# Designing a nanobody against a DUF5678 domain-containing protein

This site asks a binder to handle three kinds of chemistry at once: a cluster of acidic side chains, a helix face with exposed aromatic and aliphatic groups, and a loop running into a strand that offers backbone hydrogen bonds. The target was a DUF5678 domain-containing protein from Chloroflexota, possibly just one domain of it. All structures and changes in binding came from prediction, not from measurement.

Target sequence: MPATLDENIAAYEKMKAYLEAEHFGKWALFYDEEFIDSYDEFEDAGYEAIKRFGLGPYHIRQVGVKRVIRLPFVVE

Starting nanobody: EVQLVESGGGLVQTGDSLRLSCAASGSDYPIEFMAWFRQAPGKQRELVARVYGDRPPKYADFAKVRFTISRDTAKQTVYLQMSSLRPEDTAVYYCAVIDGSYGYWGQGTQVTVSS

Modelled complex:
Amino acid sequence: MPATLDENIAAYEKMKAYLEAEHFGKWALFYDEEFIDSYDEFEDAGYEAIKRFGLGPYHIRQVGVKRVIRLPFVVE
Amino acid sequence: EVQLVESGGGLVQTGDSLRLSCAASGSDYPIEFMAWFRQAPGKQRELVARVYGDRPPKYADFAKVRFTISRDTAKQTVYLQMSSLRPEDTAVYYCAVIDGSYGYWGQGTQVTVSS
């Protein structure tokens, strides 16, 4: 059985310093707790993931890029 | 869980056209990456075409002239318009999508092109 999503996320976190130094801004692909490669665009990582590993789960993440979270406004 | 329902395959003759459809359901968000693959008997599964968001589609070399991928975002449906079909296009055609961290495949639809 392939690694879970949480296990792939943990594998990313173990490599975070290396990834930010060598692959900043690229889309990193993780499967079965391994770093597979990084790609210029999400769709390139997605294509490789589905082609090589089928169902997944994978972890595809843009290295070092801080996501702006849009929160719904709560009226209270 | 995303579920994919492919349709539109069948037996046709050389020179005919077919339109394949793949409807996706079960996602909380619009699915941005959608693709068609095919697998002929005795061959490896190969990309036919893919689309991501609003970016121009990408095609395998054999598909560039004769096939068109498109999608209806409101229906979460991806299409493959196949024209000028040839016997070598005979294969099972598979829809594939990525939703979050998971890839999903349809069961496939058979396209058979006779002489």
């Amino acid at each position: 059985m392939p690694a879970t999503l949480d296990e792939n996320i943990a594998a990313y976190e173990k490599m975070k310093a290396y990834l930010e130094a060598e692959h900043f801004g690229k889309w990193a692909l993780f499967y079965d707790e391994e770093f597979i490669d990084s790609y210029d665009e999400f769709e390139d990582a997605g294509y490789e993931a589905i082609k090589r590993f089928g169902l997944g789960p994978y972890h595809i993440r843009q290295v070092g890029v801080k996501r702006v979270i849009r929160l719904p406004f709560v009226v209270e | 869980e995303v579920q994919l329902v492919e349709s539109g395959g069948g037996l046709v003759q050389t020179g005919d056209s077919l339109r394949l459809s793949c409807a996706a359901s079960g996602s909380d968000y619009p699915i941005e990456f959608m693709a068609w693959f095919r697998q002929a008997p005795g061959k490896q599964r190969e990309l036919v075409a893919r689309v991501y968001g609003d970016r121009p589609p990408k095609y395998a070399d054999f598909a560039k002239v004769r096939f068109t991928i498109s999608r209806d975002t409101a229906k979460q449906t991806v299409y493959l318009q196949m024209s000028s079909l040839r016997p070598e296009d005979t294969a099972v055609y598979y829809c594939a999508v990525i939703d979050g961290s998971y890839g999903y495949w349809g069961q496939g639809t058979q396209v058979t092109v006779s002489s």

Numbering is sequential along each chain and follows no antibody scheme. Each step mutated the parent, the best binder up to that point.

## 1. Y to N at position 52

The binder's Y52, in CDR2, lay against the target's F42 and E43. With asparagine there, predicted affinity decreased. No reliable pose emerged, but the smaller amide probably could not replace the ring's broad contact.

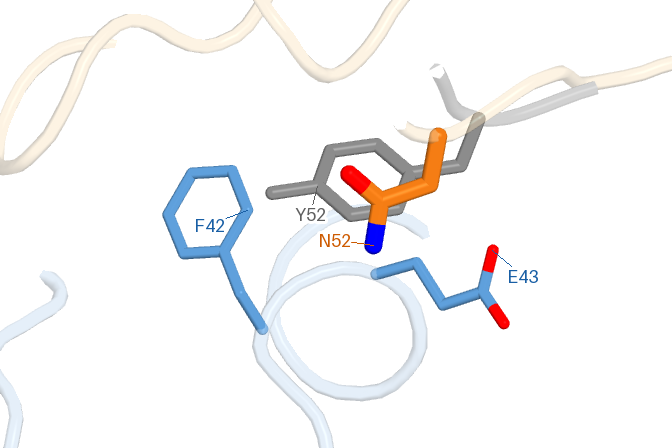
Y to N at position 52 beside target F42 and E43, with the old side chain gray, the new one orange and target residues blue. The close-ups each come from a single predicted structure, whose polar contacts are dashed; the text counts only contacts that most of the models share.

## 2. A to M at position 96

A96, at the base of the binder's CDR3, touched target I50. The methionine variant was predicted to bind worse. Its placement was uncertain, and the longer side chain may have lacked room against the helix.

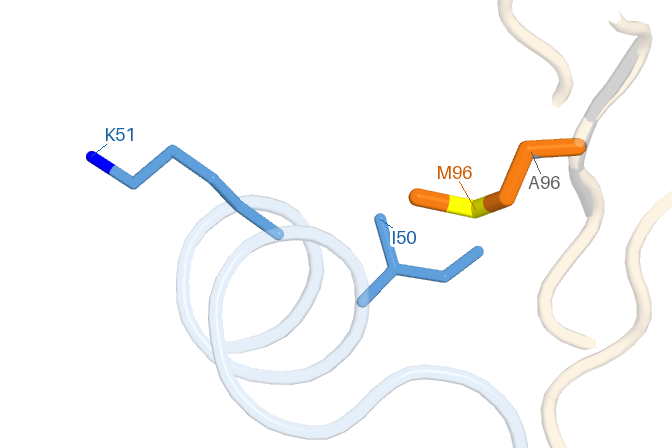
A to M at position 96, overlaid on the parent's pose, with target I50 and K51.

## 3. Y to Q at position 102

In CDR3, the binder's Y102 rested on target P57. Predicted binding was weaker with glutamine, and the complex could not be modelled confidently. Aromatic rings stack well on proline, which an amide would likely imitate poorly.

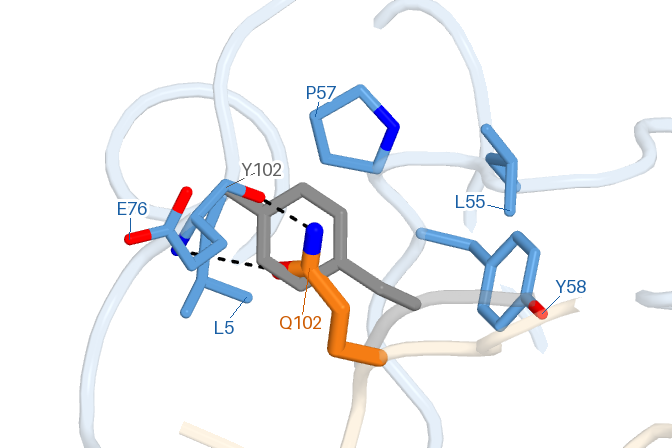
Y to Q at position 102, near target L55, P57 and Y58.

## 4. Y to R at position 102

Arginine next replaced the same tyrosine on target P57. This was predicted to be deleterious, again without a dependable pose. A flexible, charged chain was presumably a poor partner for proline.

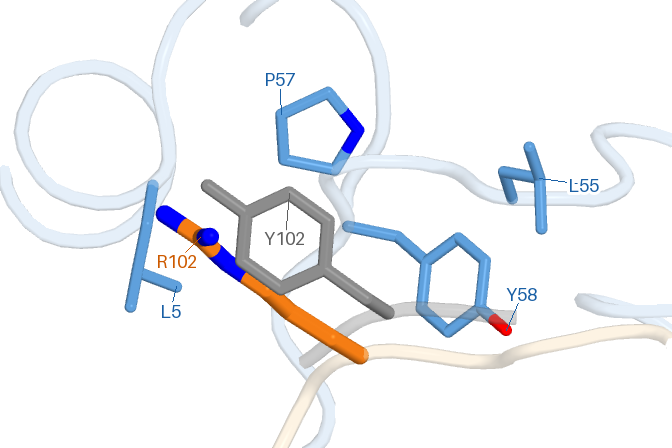
Y to R at position 102, near target L55, P57 and Y58.

## 5. V to T at position 97

The binder's V97, in CDR3, only grazed target I50. Threonine increased predicted affinity and was carried forward.

It too made little contact. Elsewhere, binder I98 gained packing on target Y58, while binder S101 lost its side-chain hydrogen bond to that residue's backbone and binder Y104 left target L55. The loop may have settled differently, but these contacts do not clearly explain the gain.

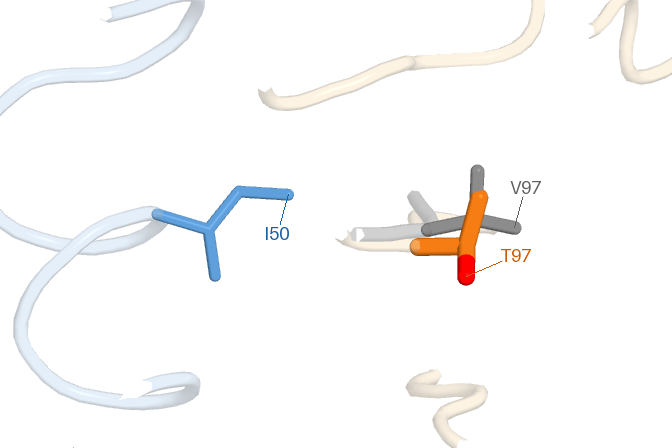
V to T at position 97, with target I50.

## 6. Y to W at position 102

Tryptophan put a larger aromatic in place of the binder's Y102, which lay on target P57. The variant was expected to be a weaker binder and had no trustworthy pose. Aromaticity alone seemed insufficient, so ring size and shape may matter.

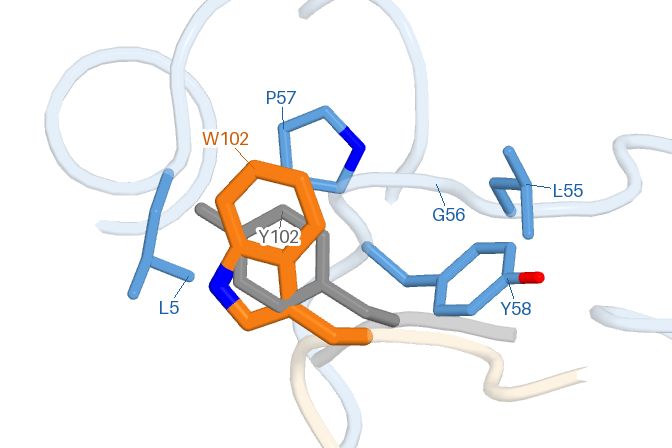
Y to W at position 102, near target L55, G56, P57 and Y58.

## 7. G to M at position 100

G100, in the binder's CDR3, skimmed target F42, Y58, H59 and I60. The methionine variant was predicted to bind better and became the parent.

M100 formed a backbone-to-backbone hydrogen bond with target I60. Replacing flexible glycine may have steadied the loop for pairing with this strand.

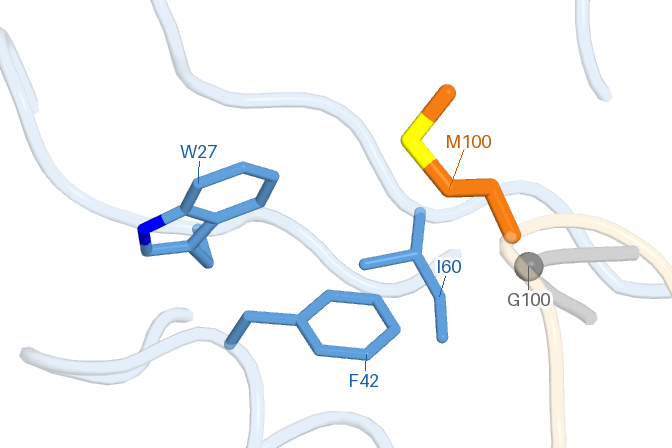
G to M at position 100, with target W27, F42 and I60.

## 8. Y to M at position 102

The binder's Y102, still against target P57, was changed to methionine. Predicted affinity fell. M102 did pack on P57, and its backbone hydrogen-bonded to target Y58. Taken together, the substitutions here suggested that tyrosine's particular shape suited the proline.

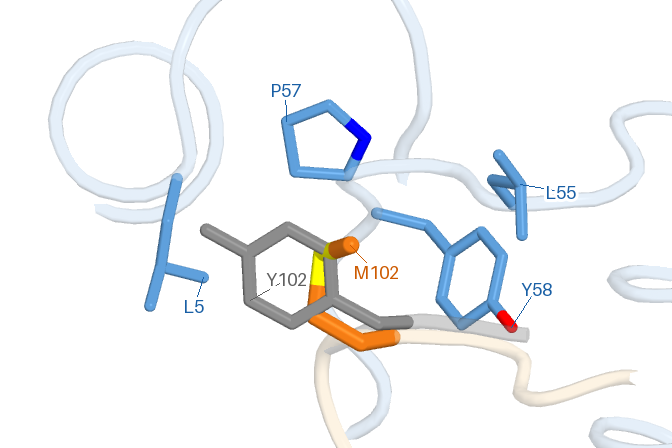
Y to M at position 102, near target L55, P57 and Y58.

## 9. S to T at position 101

S101, in the binder's CDR3, touched target L5 and paired backbone to backbone with target Y58. Threonine was predicted to be beneficial and was retained.

T101 kept both contacts and added packing on target P57. Its extra methyl group probably filled nonpolar space, and its branching may have favored an extended backbone.

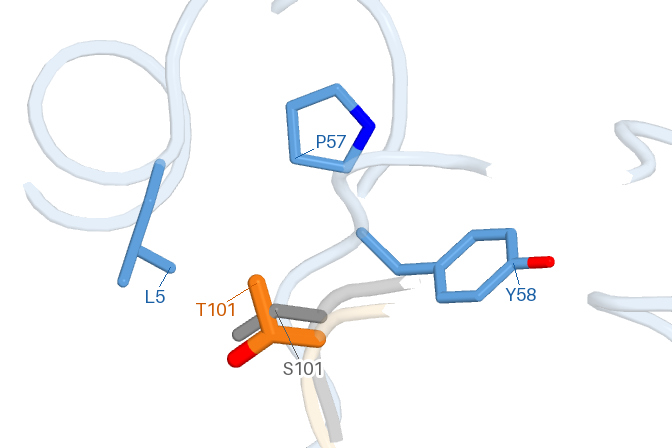
S to T at position 101, with target L5, P57 and Y58.

## 10. R to E at position 50

R50, in the binder's CDR2, formed salt bridges with target E43 and D44, hydrogen-bonded to the E43 backbone and lay against target Y47. Glutamate made predicted binding much weaker. No confident pose was found; a carboxylate would likely be repelled by the acids that arginine had engaged.

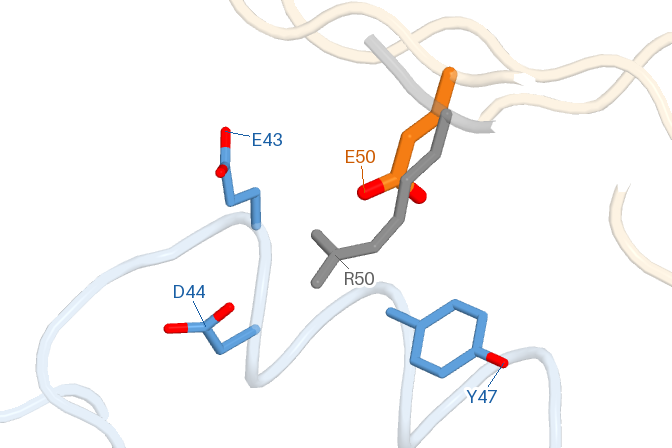
R to E at position 50, with target E43, D44 and Y47.

## 11. R to Y at position 50

Tyrosine was then put in place of binder R50, the partner of target E43, D44 and Y47. Predicted affinity dropped sharply.

Y50 packed on E43 and Y47 and hydrogen-bonded to D44, but the arginine's salt bridges were gone, as was one from binder K58 to E43. Neutral contacts apparently could not stand in for positive charge.

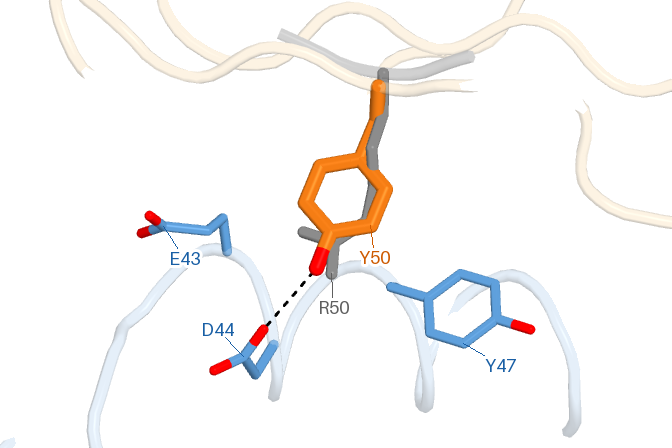
R to Y at position 50, with target E43, D44 and Y47.

## 12. G to D at position 103

The backbone of G103, in the binder's CDR3, hydrogen-bonded to that of target L55. The aspartate variant was predicted to bind far worse and could not be placed reliably. Such a close approach may leave little room for a side chain, especially a charged one.

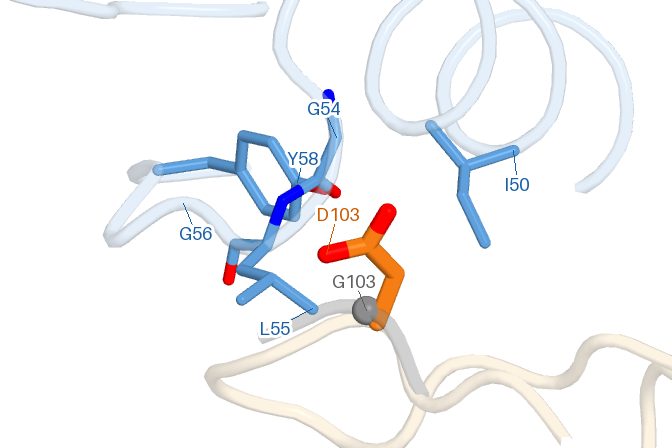
G to D at position 103, overlaid on the parent's pose, with target I50, G54, L55 and Y58.

## 13. R to P at position 55

R55, in the binder's CDR2, made salt bridges with target E41 and E43. Proline was predicted to be strongly deleterious.

P55 had no steady contact with the target, and binder R50 also lost its bridge to E43. The missing charge was a likely cause, although proline may also have distorted the loop.

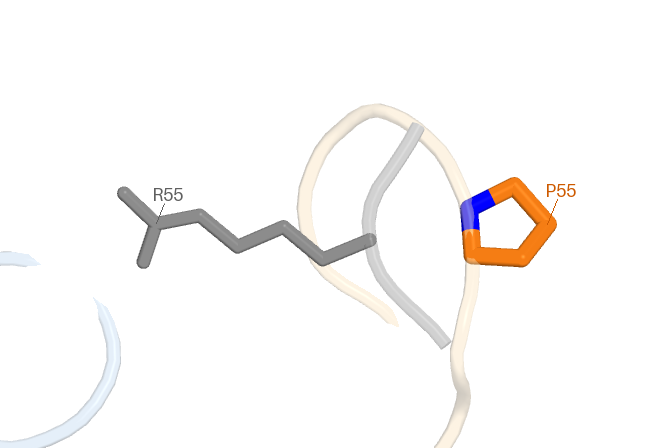
R to P at position 55, with the old binder overlaid on the new pose and no target residue near enough to draw.

## 14. T to N at position 101

The binder's T101 packed on target L5 and P57 and paired with the backbone of target Y58. With asparagine, predicted binding was weaker.

N101 kept L5 and Y58 and hydrogen-bonded to target H59, but lost P57. In this parent, the new bond apparently did not repay the lost packing.

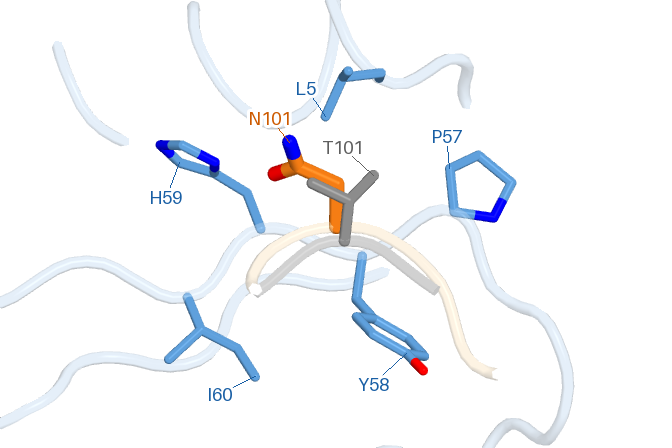
T to N at position 101, with target L5, P57, Y58 and H59.

## 15. Y to N at position 52

The mutation from step 1 recurred in the current parent, whose Y52 still covered target F42 and E43. This time the variant was expected to be a much weaker binder.

N52 touched and hydrogen-bonded to E43 but no longer reached F42. Binder F33 also lost target Y47, and binder R50 its salt bridge to E43, suggesting that the ring helped seat its neighbors.

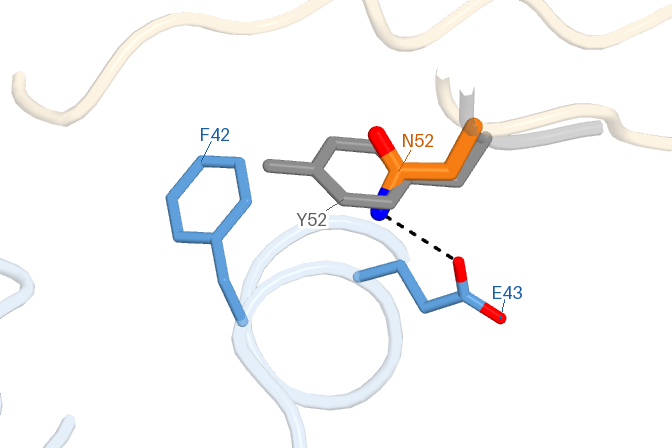
Y to N at position 52, with target F42 and E43.

## 16. I to T at position 98

I98, in the binder's CDR3, packed against target G46, I50 and Y58. Threonine brought a large increase in predicted affinity, and this variant became the parent.

T98 stayed on G46, gave up I50 and hydrogen-bonded to Y58. The backbone of binder Y102 also bonded to Y58, and binder W105 to the backbone of target G54. The smaller, polar side chain probably let the surrounding residues settle into better hydrogen-bonding positions.

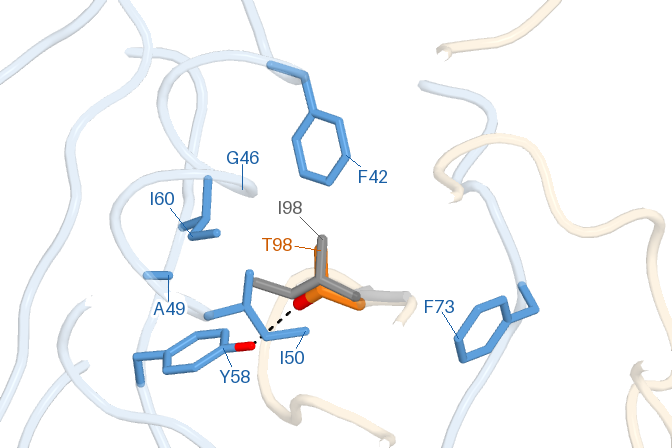
I to T at position 98, with target G46, I50 and Y58.

## 17. R to K at position 55

Lysine replaced binder R55, which bridged target E41 and E43. The mutation was predicted to be neutral, so the parent stayed.

K55 kept both salt bridges and packed on E43, although binder R50 and K58 lost their bridges to E43. Set beside proline, this suggested that a long, positive side chain mattered more than arginine itself.

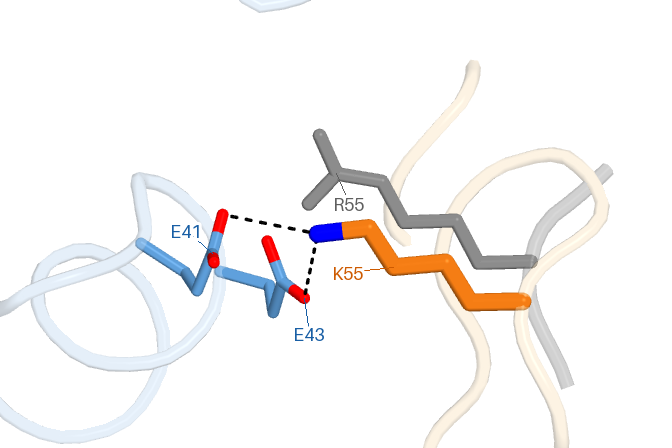
R to K at position 55, with target E41 and E43.

## 18. T to N at position 101

Asparagine again replaced binder T101, which touched target L5, P57 and Y58, now in a parent carrying T98. Predicted affinity was essentially unchanged, and threonine remained.

N101 once more traded target P57 for a hydrogen bond to H59. Binder T98 gained packing on target F42 and binder Y102 on target L5, while binder M100 lost target W27. These shifts may have offset the cost seen in step 14.

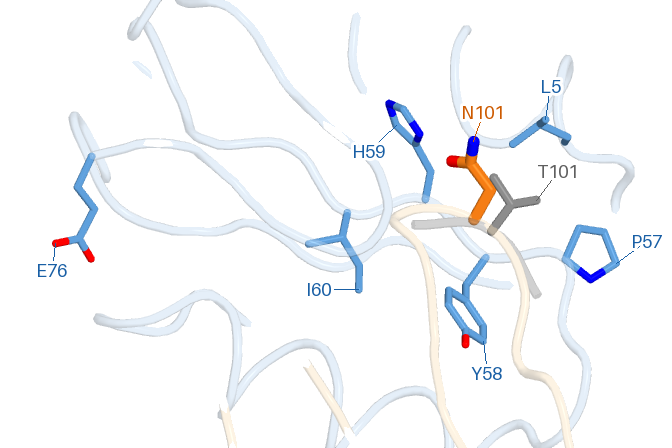
T to N at position 101, with target L5, P57, Y58 and H59.

## What this target wants from a binder

The best design came from step 16 and carried four CDR3 mutations: V to T at position 97, I to T at 98, G to M at 100 and S to T at 101. It was predicted to bind far better than the starting nanobody, with a confidently modelled interface.

Final nanobody: EVQLVESGGGLVQTGDSLRLSCAASGSDYPIEFMAWFRQAPGKQRELVARVYGDRPPKYADFAKVRFTISRDTAKQTVYLQMSSLRPEDTAVYYCATTDMTYGYWGQGTQVTVSS

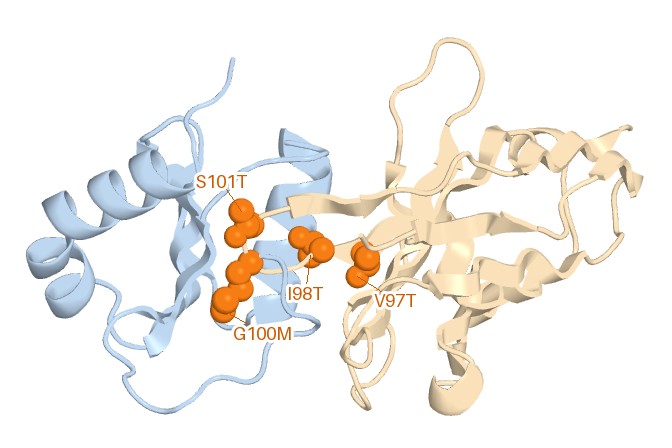
The final complex, with the target pale blue, the binder pale orange and the mutated side chains as orange spheres.

At the target's acidic E41, E43 and D44, the predictions favored positive charge: arginine at binder position 50 and arginine or lysine at 55, accompanied by K58. On the target helix, they favored binder Y52 against F42 and small A96 against I50. Binder F33, F37, L47 and W105 supplied further packing around target Y47 and I50 but were never varied.

Along target L55 to I60, the predictions favored a CDR3 rich in backbone hydrogen bonds, with M100 on target W27 and I60, Y102 on P57 and G103 beside L55. Threonine suited binder position 98, where it bonded to target Y58, and 101, where asparagine matched it only once T98 was present. It also helped at 97, for unclear reasons.

The predictions argued against removing or reversing the binder's charge at 50, proline at 55, a small amide at 52, bulk at 96, aspartate at 103 and every tested replacement of Y102.